A nanobody against a FaeA/PapI family regulator

The target is a FaeA/PapI family transcriptional regulator from Escherichia.

Target sequence: MKKNHSLIVRFLIAKKNIGVDNVSTREIADSIELTIYQARQQLEYLCQYGVVERISTERGRPTMWRIPC

Starting nanobody, numbered sequentially rather than by an antibody scheme: QVQLQESGGGLVQAGGSLRLSCAASGRTSSINNMGWFRQAPGKEREFVAAIHLSIGVTYDADSVKGRFAISRDNAKNTVYLQMNSLKPEDTAVYYCAASRSPWFTIPEGWFDYWGQGTQVTVSS

This is the structural model for those sequences.
């Protein structure tokens, strides 16, 4: 649980460093070998505590996540 | 309102290990994040590691990934930096920092409180 949280943060910071601010749940899940469901649960928890931000999307679009500025 | 006191610095040979401690006192319920920064002679202060005090999420700088680990003991209001496989380039003054920010953040501009620093010297 804590290891996956830190892996998500590291991945998102690495993406931000190359100019990619918003990353989909699927890409995060693939990067650390989680199911989309597992990744979503981890990201919601991180969002609750201010570690990541959910980017609101319209119906039918994938949820995106980023490191808060 | 919050005081930070580092300890555990010293002289160590390359390949060795040290554990730094940072004890927080005062209005510690107001801090959400703690971290470590370091400054080598002639260089800018750089980020080393940070931890979110409530949920334990960590982030380490690439230069220390796999060698250093930040951890916490919330009952003691203390964070630690375990430094393994030390190299001469790790020689620096290490500063503890704490942030009231509700966000988990790396930039030093978000840290409100700073310790006085502890010297770590790694010899060949």
């Amino acid at each position: 649980m804590k290891k996956n949280h830190s892996l998500i943060v590291r991945f998102l910071i690495a993406k931000k460093n190359i100019g990619v601010d918003n990353v989909s749940t699927r890409e995060i899940a693939d990067s650390i070998e989680l199911t989309i469901y597992q990744a979503r649960q981890q990201l919601e928890y991180l969002c609750q505590y201010g570690v990541v931000e959910r980017i609101s999307t319209e119906r039918g679009r994938p949820t995106m996540w980023r490191i808060p500025c | 309102q919050v005081q930070l006191q580092e300890s555990g610095g010293g002289l160590v040979q390359a390949g060795g290990s040290l554990r730094l401690s940072c004890a927080a006192s005062g209005r510690t319920s107001s801090i959400n994040n703690m971290g470590w920064f370091r400054q080598a002679p002639g260089k800018e202060r750089e980020f080393v590691a940070a931890i979110h005090l409530s949920i334990g999420v960590t982030y380490d700088a690439d230069s220390v990934k796999g060698r250093f680990a930040i951890s916490r003991d919330n009952a003691k209001n203390t964070v630690y930096l375990q430094m393994n496989s030390l190299k001469p380039e790790d020689t620096a003054v290490y500063y503890c920092a704490a942030s009231r920010s509700p966000w988990f953040t790396i930039p030093e501009g978000w840290f409100d409180y700073w310790g006085q620093g502890t010297q770590v010297t790694v010899s060949s």

Every structure and effect on binding described here is a computed prediction, presumably a reasonable guess but never a measurement.

Trial 1 makes the swap Y59L in the starting design, which is the template until something improves on it. The binder's Tyr59, in CDR2, lies against Val9, Arg10 and Ile13 on a target helix. The swap is computed to be unfavorable and is dropped. The variant has no reliable pose, so its contacts are unknown. Leucine is hydrophobic, but probably cannot cover this patch as a broad aromatic ring does.

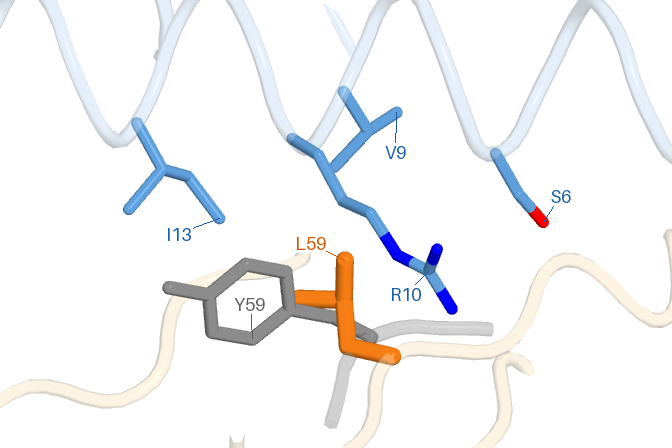
Y59L beside target Ser6, Val9, Arg10 and Ile13, with the old side chain gray, the new one orange and the target's residues blue. Dashes in these pictures mark polar contacts in a single prediction; a bond that most other predictions lack is treated as absent in the text.

Trial 2 is I55Y + Y59D. The binder's Ile55, also in CDR2, rests against Tyr45 and Tyr49 on another target helix, while Tyr59 covers the Val9 patch. The pair is expected to hurt badly, and the template stays. No dependable pose emerges. Aspartate might attract target Arg10 but offers little to Val9 and Ile13, and a tyrosine at 55 may be too bulky.

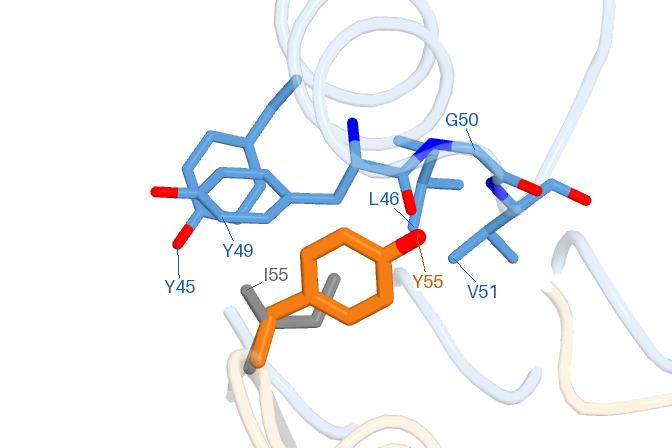
I55Y near target Tyr45, Tyr49 and Val51, overlaid on the template's pose.

Trial 3 tries Y59K alone, again replacing the ring that meets target Val9, Arg10 and Ile13. This is computed to be strongly unfavorable and is discarded. The binder's placement becomes uncertain. Lysine does worse than leucine did, plausibly because it both removes the ring and brings a positive charge near Arg10.

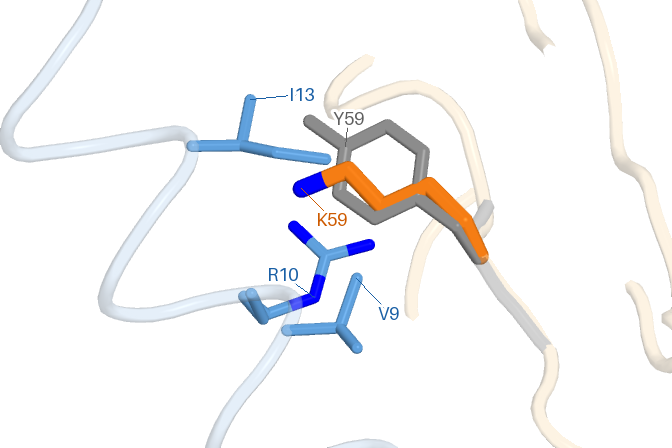
Y59K with target Val9, Arg10 and Ile13, overlaid on the template's pose.

Trial 4 combines G56N + Y59M + F104N. Binder Gly56 only grazes target Lys2, and Tyr59 sits on its helical patch. Phe104, in CDR3, leans on target Val51 and makes a backbone-to-backbone hydrogen bond with Gly50. The set is expected to hurt greatly and is not kept. No pose can be trusted, but losing aromatic rings from both loops at once is a likely cause.

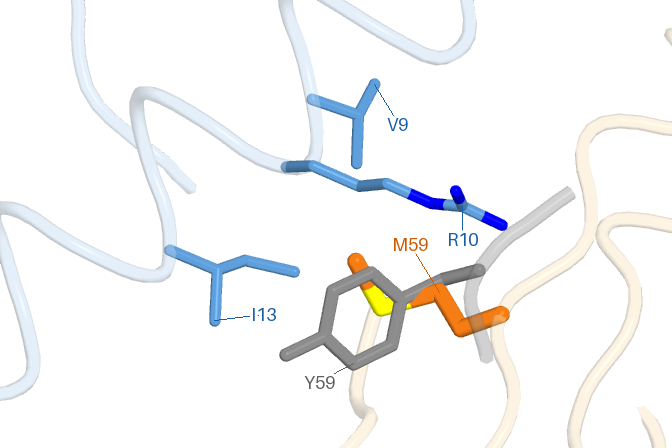
Y59M next to target Val9, Arg10 and Ile13.

Trial 5 is T58R + P102T + I106D. The backbone of binder Thr58 hydrogen-bonds to target Ser6. In CDR3, Pro102 brushes target Tyr49 and Gly50, and Ile106 brushes Ile13. The result is computed to be very unfavorable, leaving the template unchanged. The complex is poorly defined. Arg58 may be unwelcome near the target's basic N-terminal region, or Asp106 near hydrophobic Ile13, but the effects cannot be separated.

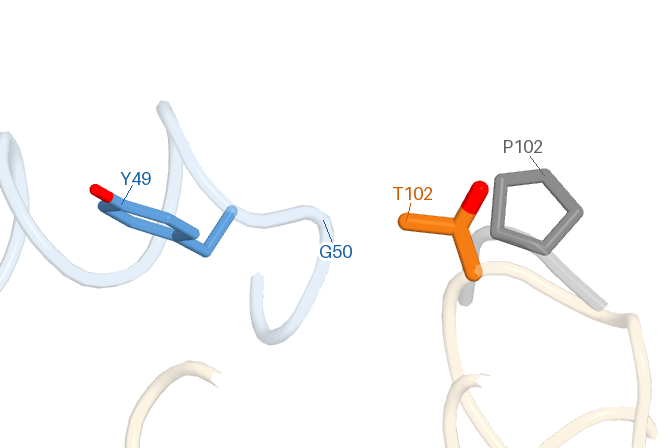
P102T near target Tyr49 and Gly50, overlaid on the template's pose.

Trial 6 makes I55V + F104S. Binder Ile55 contacts target Tyr45 and Tyr49, and Phe104 contacts Gly50 and Val51. These swaps are expected to hurt and are set aside. The pose is unresolved. Both side chains shrink, which probably leaves hydrophobic target surface uncovered, even though serine could in principle keep the backbone hydrogen bond.

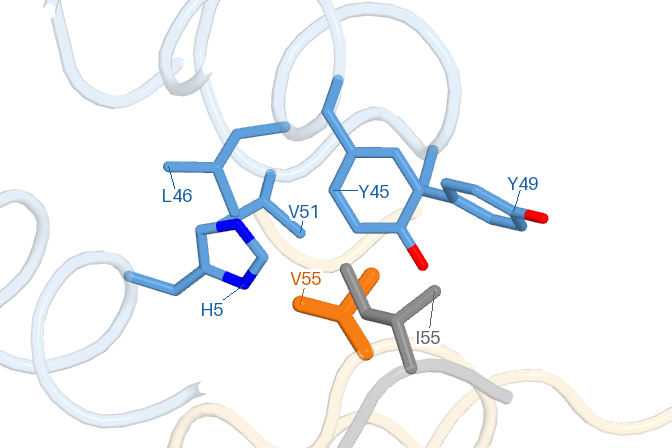
I55V among target His5, Tyr45, Leu46, Tyr49 and Val51.

Trial 7 is H52L + I55M + V57E, all in CDR2. Binder His52 hydrogen-bonds to the backbone of target Tyr49 and touches Tyr49 and Val51. Ile55 meets Tyr45 and Tyr49, and Val57 meets His5 and Val9. The combination is computed to be highly unfavorable, so the template stands. There is no credible pose. Leucine's side chain cannot hydrogen-bond, and glutamate puts a charge beside nonpolar Val9; either could contribute.

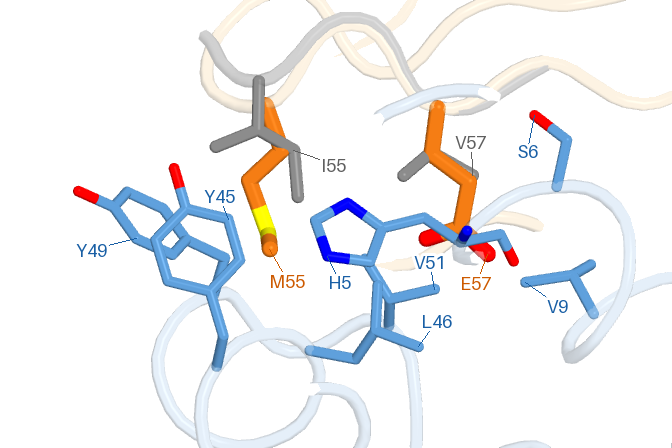
I55M and V57E near target His5, Val9, Tyr45 and Tyr49, overlaid on the template's pose.

Trial 8 brings I55N + T58P + F104M. Binder Ile55 lies against target Tyr45 and Tyr49, Thr58 bonds to Ser6 through its backbone, and Phe104 adjoins Gly50 and Val51. Together the swaps are expected to hurt severely, and none is retained. The binder finds no clear position. Asparagine makes a hydrophobic contact polar, while proline lacks a backbone NH and may distort CDR2.

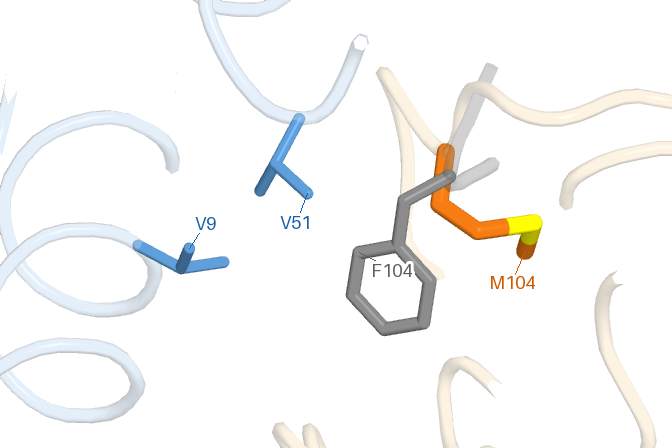
F104M with target Val9 and Val51, overlaid on the template's pose.

Trial 9 is S54I + T58Q + Y59E. Binder Ser54 touches target Tyr49, Thr58 bonds to Ser6, and Tyr59 spans Val9, Arg10 and Ile13. A large unfavorable effect is computed, and the template is unchanged. The arrangement of the chains is doubtful. As in trial 2, a negative charge near Arg10 does not appear to make up for the ring, although the other swaps may share the blame.

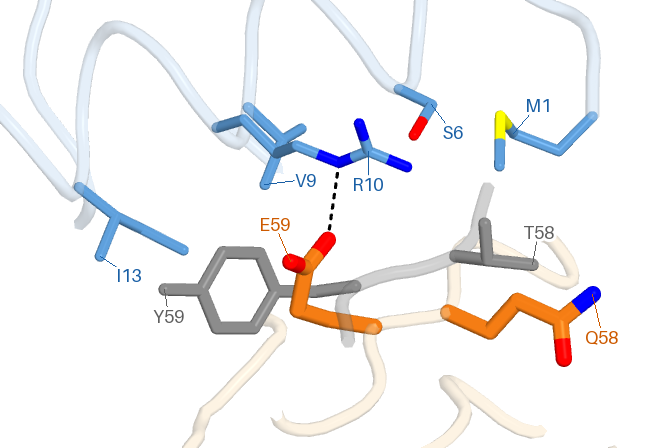
Y59E and T58Q near target Ser6, Val9, Arg10 and Ile13.

Trial 10 tests Y59I + F104V + W110L. Binder Tyr59 and Phe104 cover the target's Val9 and Val51 patches, and Trp110 in CDR3 makes glancing contact with target Cys69. The trio is expected to hurt and is left behind. No firm pose is found. All three replacements are hydrophobic but smaller, which suggests that size and shape matter as well as greasiness.

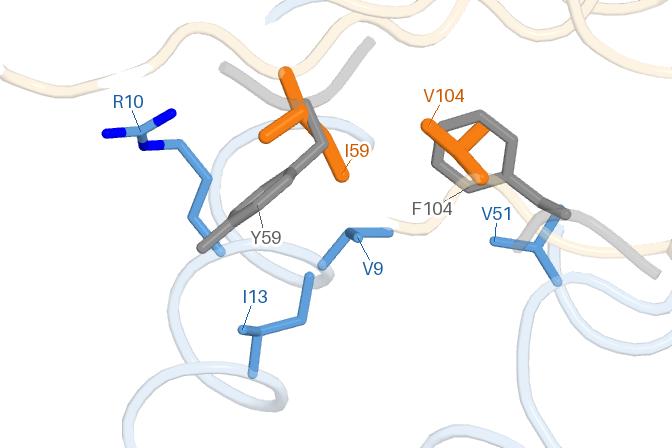
Y59I and F104V with target Val9, Arg10, Ile13 and Val51.

Trial 11 is H52F + Y59P + P102L. Binder His52 bonds to the backbone of target Tyr49, Tyr59 lies along the Val9 helix, and Pro102 skims Tyr49 and Gly50. This variant is computed to be unfavorable and is not adopted. Its pose is uncertain. Phenylalanine keeps a ring at 52 but cannot make the hydrogen bond, and proline at 59 probably covers little of the helix.

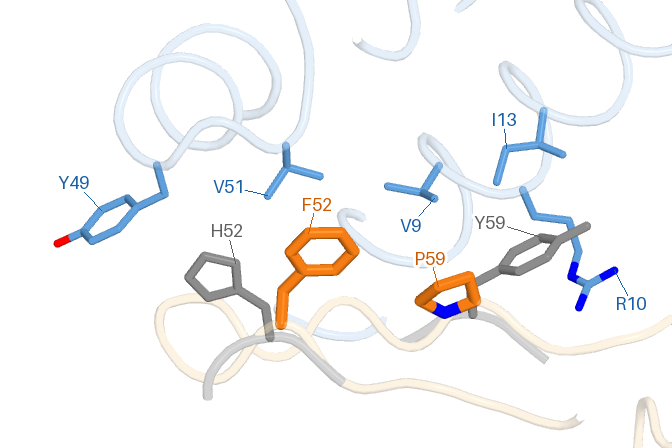
Y59P and H52F near target Val9, Arg10, Ile13, Tyr49 and Val51, overlaid on the template's pose.

Trial 12 joins Y59R + P102A + I106L. Binder Tyr59 contacts target Val9, Arg10 and Ile13, while Pro102 lightly touches Tyr49 and Gly50, and Ile106 lightly touches Ile13. The swaps are expected to hurt a great deal, and the template remains. No convincing complex is predicted. Arg59 is the natural suspect, since it repeats the positive charge of Y59K, though it is not tested alone.

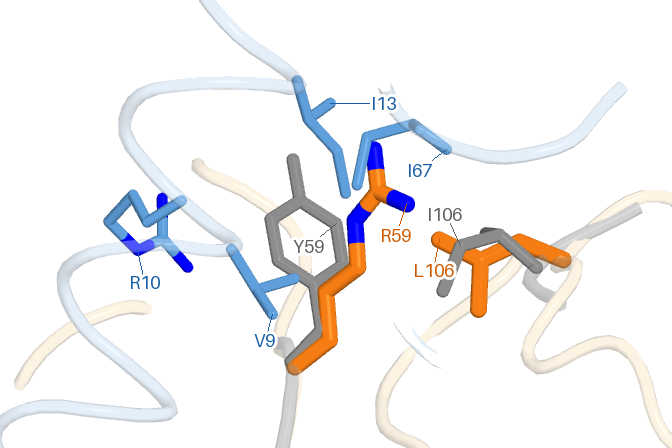
Y59R and I106L near target Val9, Arg10 and Ile13, overlaid on the template's pose.

Trial 13 is the single swap P102K. Binder Pro102 sits at the interface edge, just reaching target Tyr49 and Gly50. The swap is computed to be favorable, and this variant becomes the template. Lys102 has the same faint contacts, so they do not explain the gain. Removing proline may let CDR3 settle differently. The earlier variants that removed it fared poorly, but each carried other swaps that could have masked a benefit.

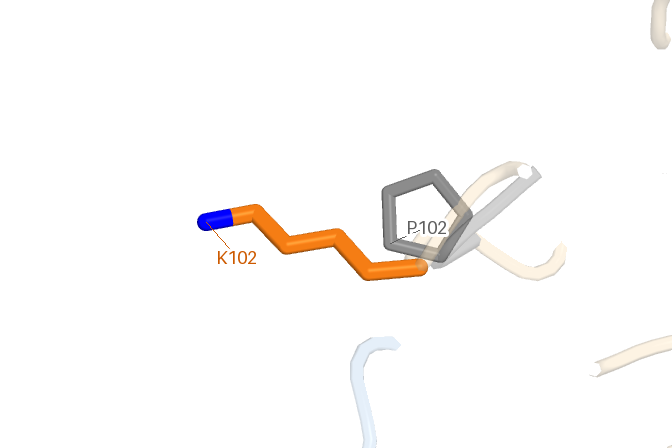
P102K, with no target residue close enough to be drawn.

Trial 14 adds P107R + F111Y to the template carrying Lys102. Neither Pro107 nor Phe111, both in the binder's CDR3, has a steady target contact. The pair is expected to help, and both swaps are carried forward. Arg107 now grazes target Cys69, while Tyr111 stays clear of the target. Cys69 ends the chain as modelled, so its terminal carboxylate may attract arginine, but such light contact explains little and neither swap is isolated.

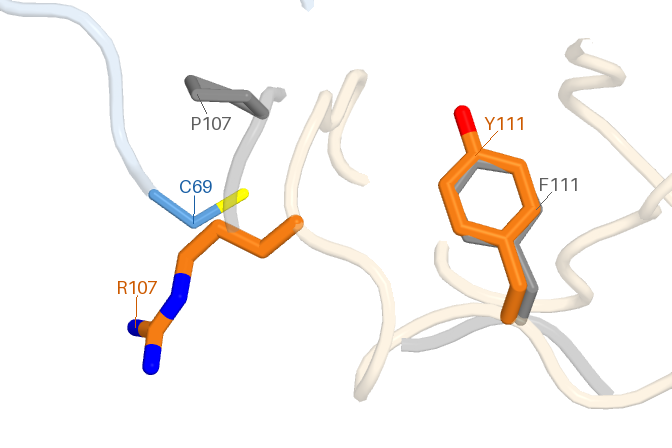
P107R and F111Y with target Cys69.

Trial 15 is H52N + S54P + W110R. Binder His52 bonds to the backbone of target Tyr49 and touches Tyr49 and Val51, Ser54 touches Tyr49, and Trp110 by now rests against Cys69. The set is computed to be favorable and gives the new template. Asn52 keeps the hydrogen bond and the Val51 contact but no longer packs against Tyr49, which Pro54 does. Arg110 hydrogen-bonds to the backbone of Cys69. Elsewhere, binder Val57 gains contact with target Val51, and Thr58 loses its bond to Ser6.

Unlike leucine and phenylalanine at 52, asparagine can still donate a side-chain hydrogen bond. Proline may stiffen CDR2, and arginine suits the oxygens at the target's chain end. Any of these could account for the gain.

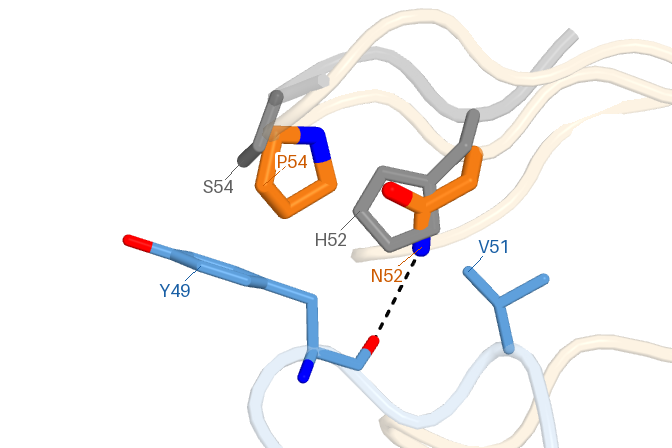
H52N and S54P beside target Tyr49 and Val51.

Trial 16 applies Y59K + F104Y + R110Q to this template. Binder Tyr59 still covers target Val9, Arg10 and Ile13, Phe104 meets Gly50 and Val51, and Arg110 bonds to Cys69. The change is expected to hurt considerably and is not carried forward. No reliable pose results. Y59K was very costly alone in trial 3 and may suffice here, so little can be concluded about Tyr104 or Gln110.

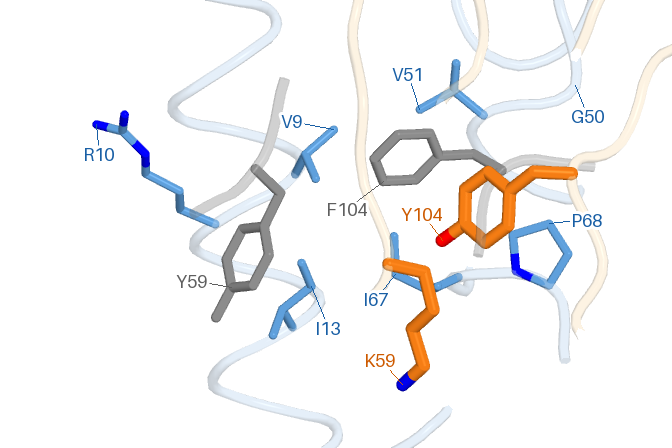
F104Y and Y59K near target Val9, Arg10, Ile13, Gly50 and Val51.

Trial 17 is Y59L + K102H + F104I. Binder Tyr59 and Phe104 hold the Val9 and Val51 patches, and Lys102 skims target Gln48, Tyr49 and Gly50. The outcome is computed to be strongly unfavorable, and the template is kept. The pose is again indeterminate. Aliphatic side chains probably fill the space of the two rings poorly, and the helpful Lys102 is lost as well.

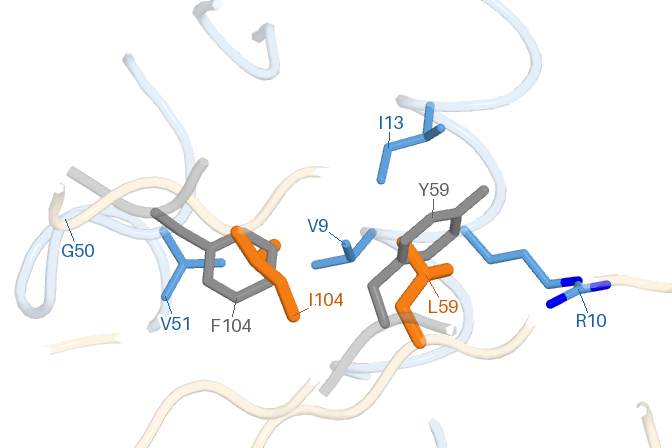
Y59L and F104I with target Val9, Arg10, Ile13, Gly50 and Val51.

The best design overall is that of trial 15, which carries H52N + S54P + P102K + P107R + W110R + F111Y. It is computed to be far more favorable than the start, with a confidently predicted interface.

Final sequence: QVQLQESGGGLVQAGGSLRLSCAASGRTSSINNMGWFRQAPGKEREFVAAINLPIGVTYDADSVKGRFAISRDNAKNTVYLQMNSLKPEDTAVYYCAASRSKWFTIREGRYDYWGQGTQVTVSS

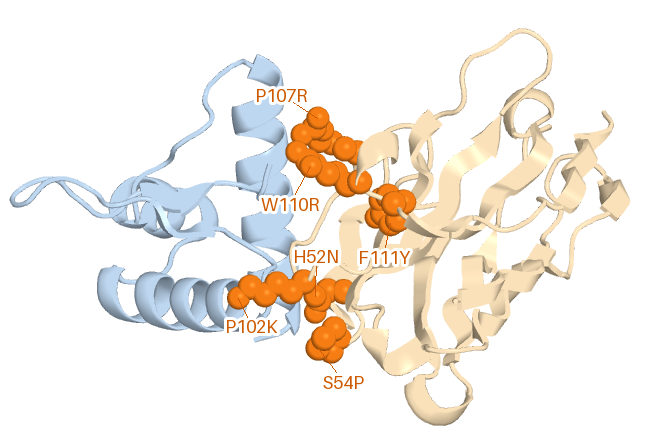
The whole final complex, with the target pale blue, the binder pale orange and the side chains that differ from the start as orange spheres.

The predictions favor a binder that covers the target's hydrophobic patches and hydrogen-bonds to its exposed backbone. The clearest preference is for binder Tyr59 across target Val9, Arg10 and Ile13. Every variant replacing it fares worse, although no other aromatic residue is tried. Nearby, binder Ile106 meets Ile13, while the backbone of Asp60 and the side chain of Asp62 engage Arg10, despite the like charge of neighboring binder Lys65.

Around target Tyr45, Tyr49 and Val51, the predictions favor nonpolar side chains at binder positions 54, 55, 57 and 104, with a hydrogen-bond donor at 52 for the Tyr49 backbone. The backbone of Phe104 bonds to target Gly50, and Trp103 lies against Gly50, Glu53 and Pro68. The case for Ile55, Val57 and Phe104 rests on combined swaps only.

At the edge, the predictions favor lysine over proline at binder position 102. They also favor designs with arginine at 107 and 110, both of which bond to the backbone of target Cys69 in the final complex, a benefit that may depend on the target chain really ending there. They disfavor charged or smaller residues at 59, and combinations that shrink the hydrophobic contacts, make them polar or remove the donor at 52.